The target is a septum formation-related domain-containing protein from Micromonospora.

Target sequence: MLPGCAAGDVRLPAGAHCASELECYGPVRLRRDRAEATRVPCDGRHTWETYAEGDLPAALAGAGHGAVVADPAIQQVCNLSTFRLASGMPQATGWNLEVLPPAGTELDRTYRCLAGRGVDALAVPTLTGR

Starting minibinder: MEVKKEFKGQTFVFNVDYEVLYVFKGDIIVASMALNGIFKDVYDRLKDKGLSPDEILDEMIKEYYRRIVNA

Predicted starting complex, target first:
């Protein structure tokens, strides 16, 4: 669990929630406007760590990745302020942010807010330990 | 409509319709940024000056390095 999720006096924006467990991903690839990534163990090399998640609005079902990234409801959750609050990091220097929409065939319509430092640049669950 | 530029081994793509800046290394996304998000103050100023999409992309590449990479 990320530090900001356990701190009781930290409030994430409306519609945002912490993942129930740490999730880590390999590189995100964009194919035909769909972002794809493979979930990987957080104790091995990984590219992204999830810092927040939310439920994809019905209006964005089937939308291309750019439309999801640009949507105000997504931007209200997947942003620098949420990253800092959930992770407890005082600064975001060197962290790239990304949005991973749910796969089209998943029963769970959860999108993930990802933070990373480059392909396979992380080797521990960085955001949980700071 | 997309405008693209290579810089420091990465491909920067400004999707004008969605107003999103992508950073790619090959087919891998390095970052995706809504220009009406963290960069809104700069982006609005550039649009008010009447810059072309290509000129906006040039300035946003500088801003990405200033705010995200180098801070």
């Amino acid at each position: 669990m990320l530090p900001g999720c356990a701190a009781g006096d930290v409030r994430l924006p409306a519609g945002a929630h912490c993942a129930s467990e740490l999730e880590c991903y390999g590189p995100v690839r964009l194919r035909r406007d769909r972002a794809e990534a493979t979930r990987v163990p957080c104790d091995g090399r990984h590219t992204w760590e999830t810092y927040a998640e939310g439920d994809l609005p019905a209006a964005l079902a089937g939308a291309g990745h750019g439309a999801v990234v640009a949507d105000p409801a997504i931007q209200q959750v997947c942003n620098l302020s949420t990253f800092r609050l959930a992770s407890g990091m005082p600064q975001a220097t060197g962290w790239n942010l990304e949005v991973l929409p749910p796969a089209g065939t998943e029963l769970d319509r959860t999108y993930r807010c990802l933070a990373g430092r480059g392909v396979d640049a992380l080797a521990v669950p960085t955001l949980t330990g700071r | 409509m997309e405008v693209k530029k290579e810089f420091k081994g990465q491909t920067f793509v400004f999707n004008v319709d969605y107003e999103v800046l992508y950073v790619f290394k090959g087919d891998i996304i390095v970052a995706s940024m809504a220009l009406n998000g963290i960069f809104k103050d700069v982006y609005d100023r550039l649009k008010d000056k009447g810059l072309s999409p290509d000129e906006i992309l040039d300035e946003m590449i500088k801003e990405y390095y200033r705010r995200i990479v180098n801070a």

All structures and binding effects described here are computed rather than measured.

## Mutant 1

Mutating the binder's tyrosine 18 to leucine, aspartate 27 to glutamate and isoleucine 28 to tyrosine is predicted to improve binding. Loop residue 18 still rests on target Gly66 and Ala67, and strand residue 28 on target Pro27, Arg29 and Val119. Glu27 touches target Arg29 but lacks the aspartate's salt bridges, so the contacts do not explain the gain. This mutant becomes the running best.

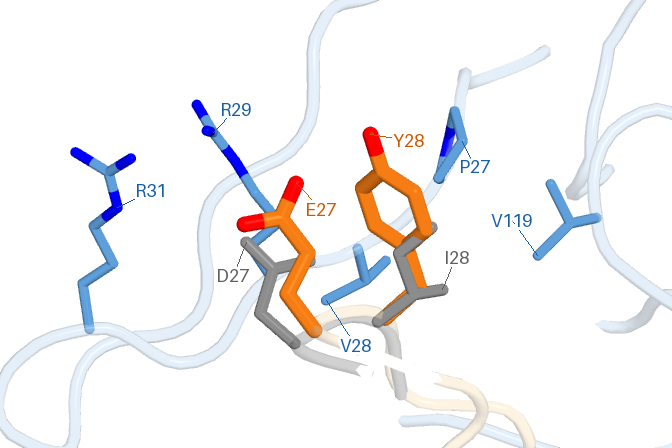
Isoleucine 28 to tyrosine and aspartate 27 to glutamate (old gray, new orange), near target Pro27, Arg29 and Arg31 (blue). These views use one predicted model apiece and draw its polar contacts as dashes; the text goes by what most predictions agree on, which may be fewer bonds.

## Mutant 2

With glutamate 27 to serine and tyrosine 64 to valine, predicted affinity decreases. Ser27 hydrogen-bonds to target Arg29, but valine, in the binder's second helix, loses tyrosine's packing and hydrogen bond with target Asn96. That loss may be responsible, although neither mutation is tested alone. Both are dropped.

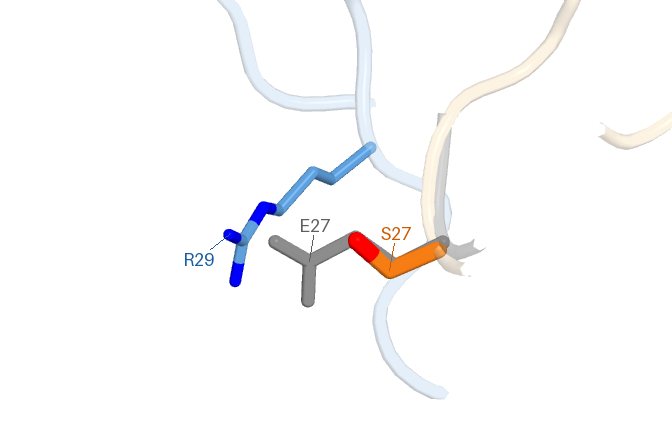
Glutamate 27 to serine, beside target Arg29.

## Mutant 3

Together, isoleucine 29 to methionine, isoleucine 38 to asparagine and tyrosine 64 to aspartate are predicted to impair binding. Met29 additionally reaches target His65, and Asn38 meets target Leu80. However, binder residues 64 and 31 both lose target Asn96, again suggesting that this patch matters. The running best stands.

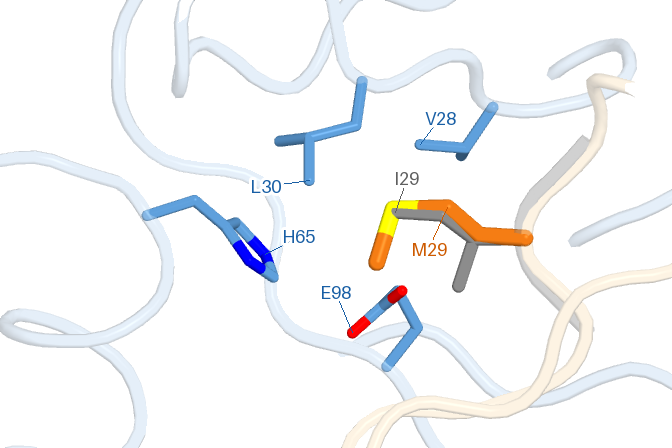
Isoleucine 29 to methionine, among target Val28, Leu30, His65 and Glu98.

## Mutant 4

Leucine 18 to tyrosine and isoleucine 68 to valine leave predicted affinity about the same. Tyr18 covers the same target residues as leucine. The shorter Val68 loses target Asn96 but retains its backbone hydrogen bond to target Gly94, which needs no particular side-chain group. Neither mutation is kept.

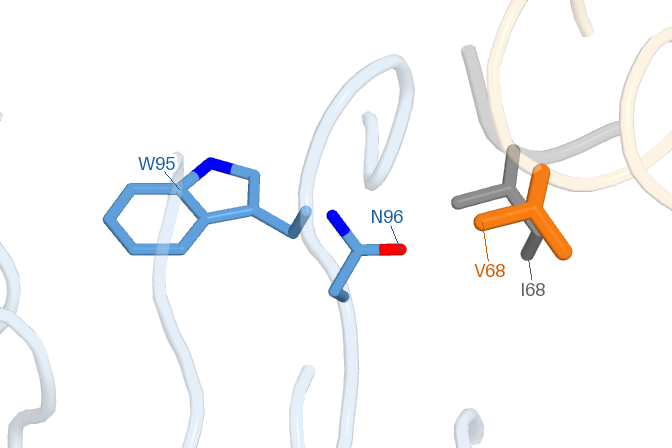
Isoleucine 68 to valine, near target Trp95 and Asn96.

## Mutant 5

After serine 32 to isoleucine, glycine 37 to alanine and isoleucine 68 to glycine, predicted affinity decreases sharply. In the binder's fourth strand, Ser32 hydrogen-bonds to target Glu98 and pairs with the backbone of target Leu97; isoleucine packs nearby but makes neither bond. Gly68 loses the backbone bond to target Gly94 and may loosen its helix. These losses plausibly outweigh Ala37's added packing against target Gln75, and the mutant is discarded.

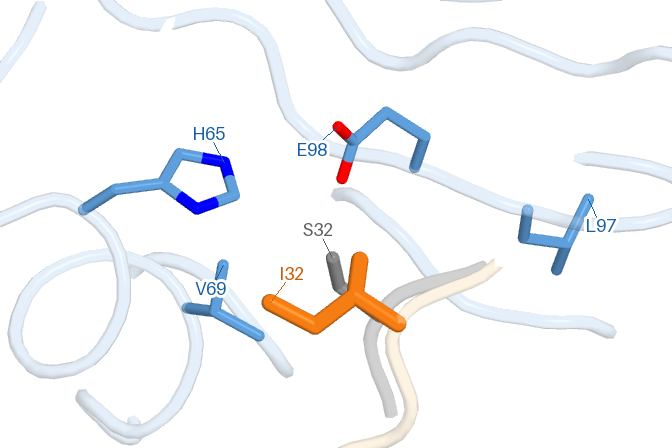
Serine 32 to isoleucine, with target His65, Val69, Leu97 and Glu98.

## Mutant 6

Valine 30 to tryptophan is predicted to impair binding. Valine only grazes target Trp48 and Asn96, whereas the indole reaches target Gly118 and Val119. Meanwhile, binder Ser32 loses its backbone bond to target Leu97, suggesting that the bulky ring displaces the fourth strand. Valine stays.

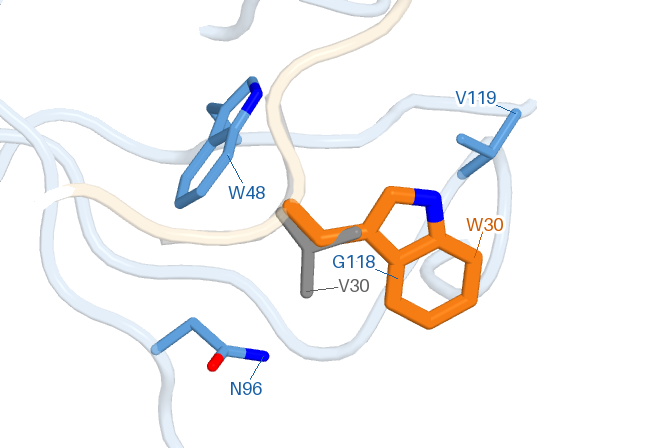
Valine 30 to tryptophan, with target Trp48, Asn96, Gly118 and Val119.

## Mutant 7

Alanine 31 to serine makes no clear difference to predicted affinity. Still against target Asn96, the serine adds a hydrogen bond to the backbone of target Leu97, while binder Ser32 loses its own. One bond apparently replaces another, and alanine is retained.

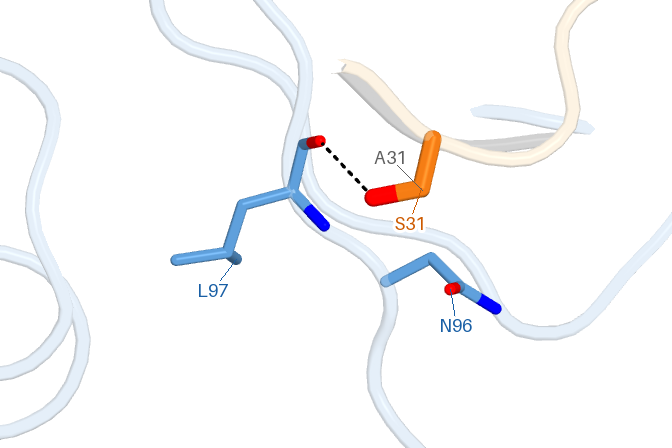
Alanine 31 to serine, beside target Asn96 and Leu97.

## Mutant 8

Combining leucine 18 to phenylalanine, tyrosine 22 to histidine and isoleucine 68 to leucine is predicted to impair binding greatly. Tyr22, in the third strand, lies against target Leu30 and hydrogen-bonds to target His65 and Gly66; histidine makes only glancing contact. Leu68 loses target Asn96, while Phe18 keeps leucine's partners. No single mutation can be blamed, and none is kept.

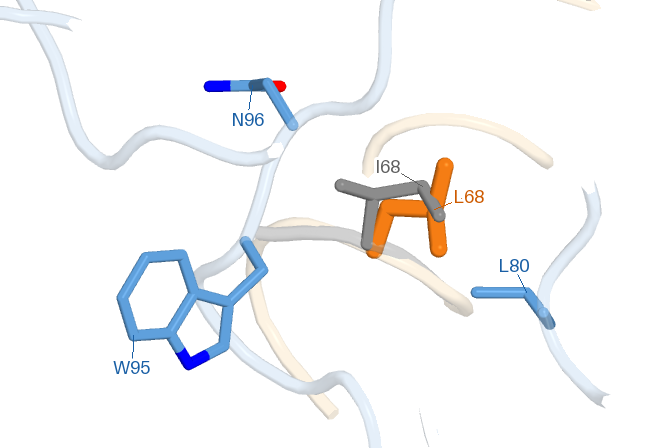
Isoleucine 68 to leucine, near target Leu80, Trp95 and Asn96.

## Mutant 9

Predicted affinity holds steady with methionine 33 to tryptophan. This strand residue goes from brushing target Val69 to resting on target Leu97, but binder Ile68 loses target Asn96. The changes may cancel, and the running best keeps methionine.

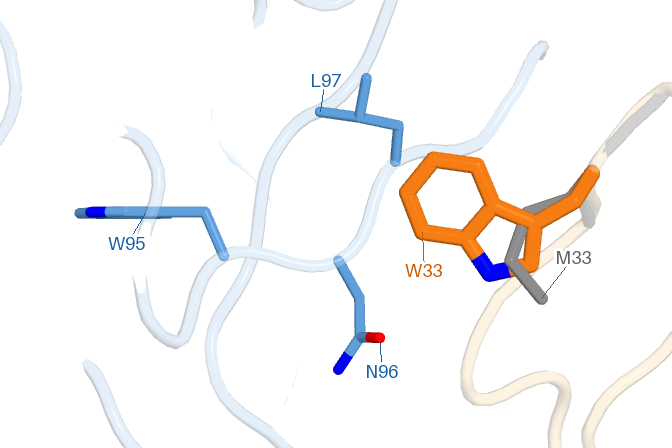
Methionine 33 to tryptophan, alongside target Trp95, Asn96 and Leu97.

## Mutant 10

With tyrosine 22 to valine and isoleucine 29 to threonine, predicted affinity increases. Val22 has no stable target contact, so the tyrosine's bonds are dispensable in this combination. Thr29 preserves the backbone pairing with target Val28 and hydrogen-bonds to target Glu98, which isoleucine merely touches. A hydroxyl suits a carboxylate better than a hydrocarbon does, although its contribution is not isolated here. Both mutations carry forward.

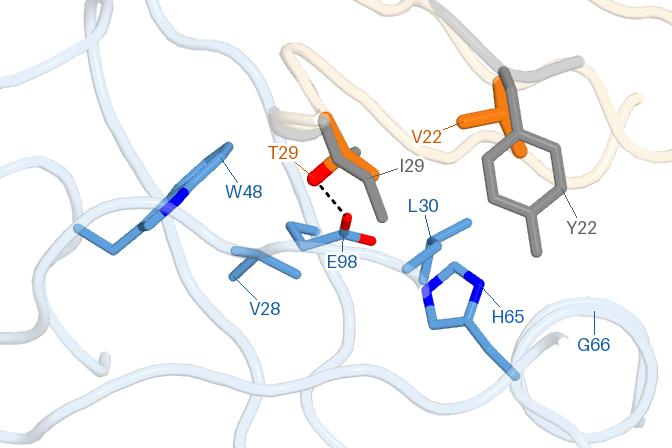
Isoleucine 29 to threonine and tyrosine 22 to valine, with target Val28, Leu30, His65 and Glu98.

## Mutant 11

Phenylalanine 24 to methionine is predicted to improve binding. Both side chains reach target Leu30 from the third strand, but flexible methionine may let its neighbors settle better. Binder Glu27 gains a backbone bond to target Leu30 and contact with target Arg31, and binder Ser32 gains a hydrogen bond to target His65. Met24 joins the running best.

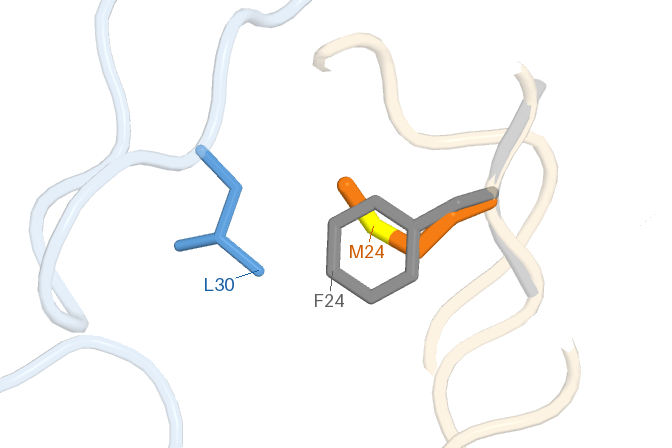
Phenylalanine 24 to methionine, against target Leu30.

## Mutant 12

Alanine 31 to isoleucine leaves predicted affinity essentially unchanged. The larger side chain touches target Leu97 as well as Asn96, but binder Tyr64 and Ile68 lose their hydrogen bonds to the target. Extra strand packing seems to come at the helix's expense, and it is not adopted.

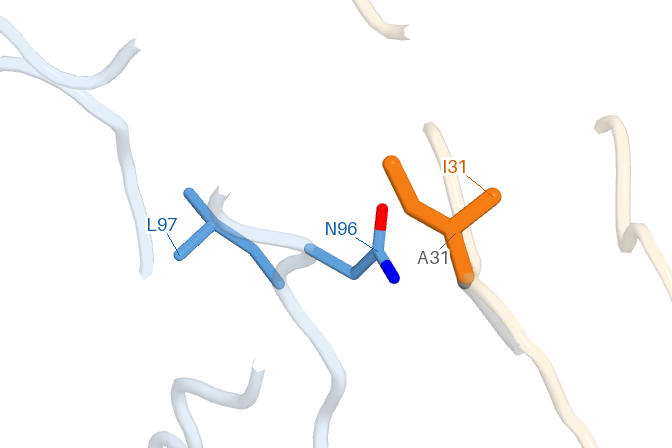
Alanine 31 to isoleucine, beside target Asn96 and Leu97.

## Mutant 13

Alanine 71 to serine is predicted to be neutral for binding. The binder's last residue goes from skimming target Thr93 to bonding with it through the backbone. A bond at a potentially mobile chain end may be worth little. Alanine remains.

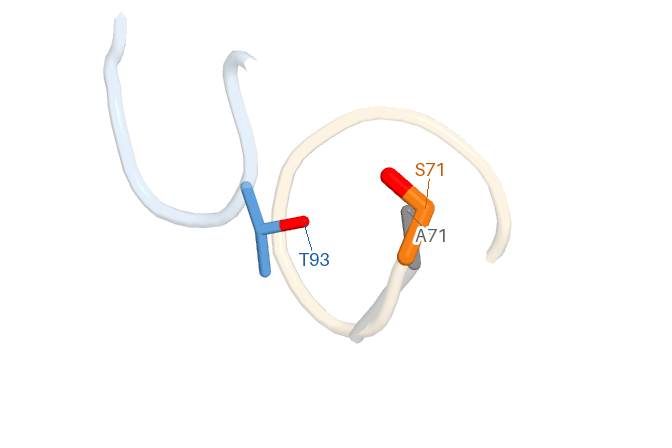
Alanine 71 to serine, near target Thr93.

## Mutant 14

On mutating the binder's serine 32 to lysine and valine 69 to leucine, predicted affinity decreases steeply. The binder can no longer be placed reliably, so its new contacts are unknown. Its Val69 is peripheral, whereas Ser32 bonds to target His65, Leu97 and Glu98. Crowding by the long lysine is therefore a plausible but unproven cause. Both mutations are rejected.

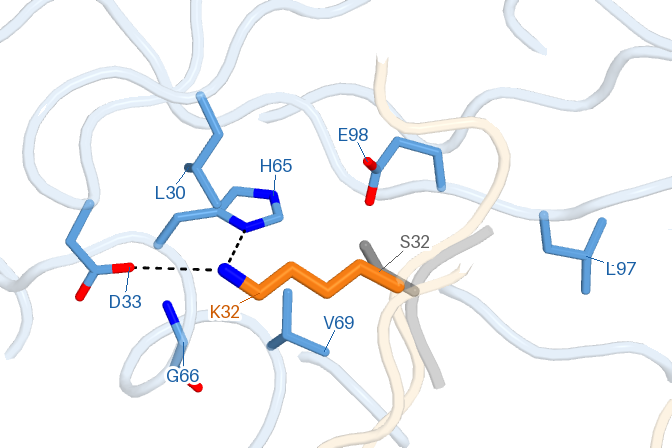
Serine 32 to lysine, with target His65, Val69, Leu97 and Glu98.

## Mutant 15

Threonine 29 to asparagine is predicted to impair binding. The bonds to target Val28 and Glu98 survive, but binder Met24 and Glu27 lose their contacts with target Leu30. Threonine is beta-branched and favors strands, so it may hold this region in better register. It stays in the running best.

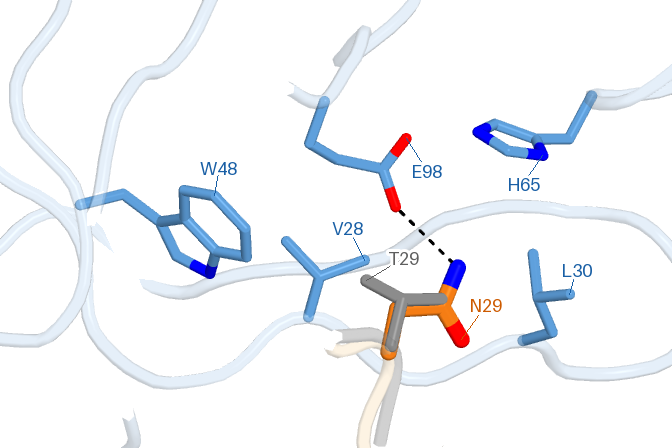
Threonine 29 to asparagine, among target Val28, Leu30 and Glu98.

## Mutant 16

Leucine 18 to histidine has little effect on predicted affinity. Histidine keeps target Gly66 and Ala67 but loses Ala70, suggesting that this helix surface tolerates varied partners. Leucine is retained.

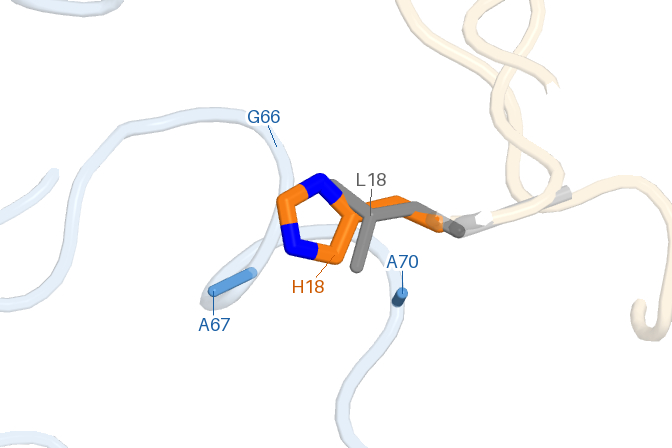
Leucine 18 to histidine, over target Gly66, Ala67 and Ala70.

## The final design and the target's preferences

Mutant 11 is the overall best, with predicted affinity far above that of the start and a confidently modelled interface. It carries Leu18, Val22, Met24, Glu27, Tyr28 and Thr29.

Final sequence: MEVKKEFKGQTFVFNVDLEVLVVMKGEYTVASMALNGIFKDVYDRLKDKGLSPDEILDEMIKEYYRRIVNA

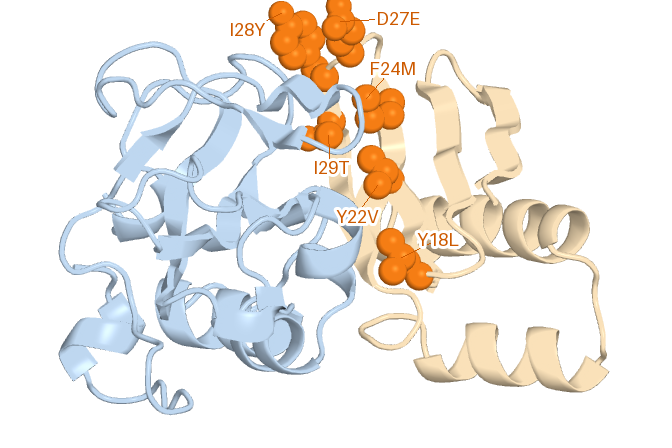
The final complex, with the target pale blue, the binder pale orange and mutated side chains as orange spheres.

The predictions favor a binder whose residues 27, 29 and 32 pair with the backbone of target Leu30, Val28 and Leu97, respectively. Small hydroxyl side chains suit positions 29 and 32, where both reach target Glu98. Methionine is preferred to phenylalanine at 24, against target Leu30. On the binder's helix, Tyr64 and Ile68 hold the patch around target Gly94 and Asn96, though the evidence for both comes from combined mutations.

Binder position 18 appears tolerant, and added contacts at 31, 33 and 71 bring no predicted gain. The predictions disfavor tryptophan at 30 and asparagine at 29, along with combinations that enlarge Ser32, remove Tyr64 or put histidine at 22. Above all, they favor side chains that leave the strand's backbone pairing intact.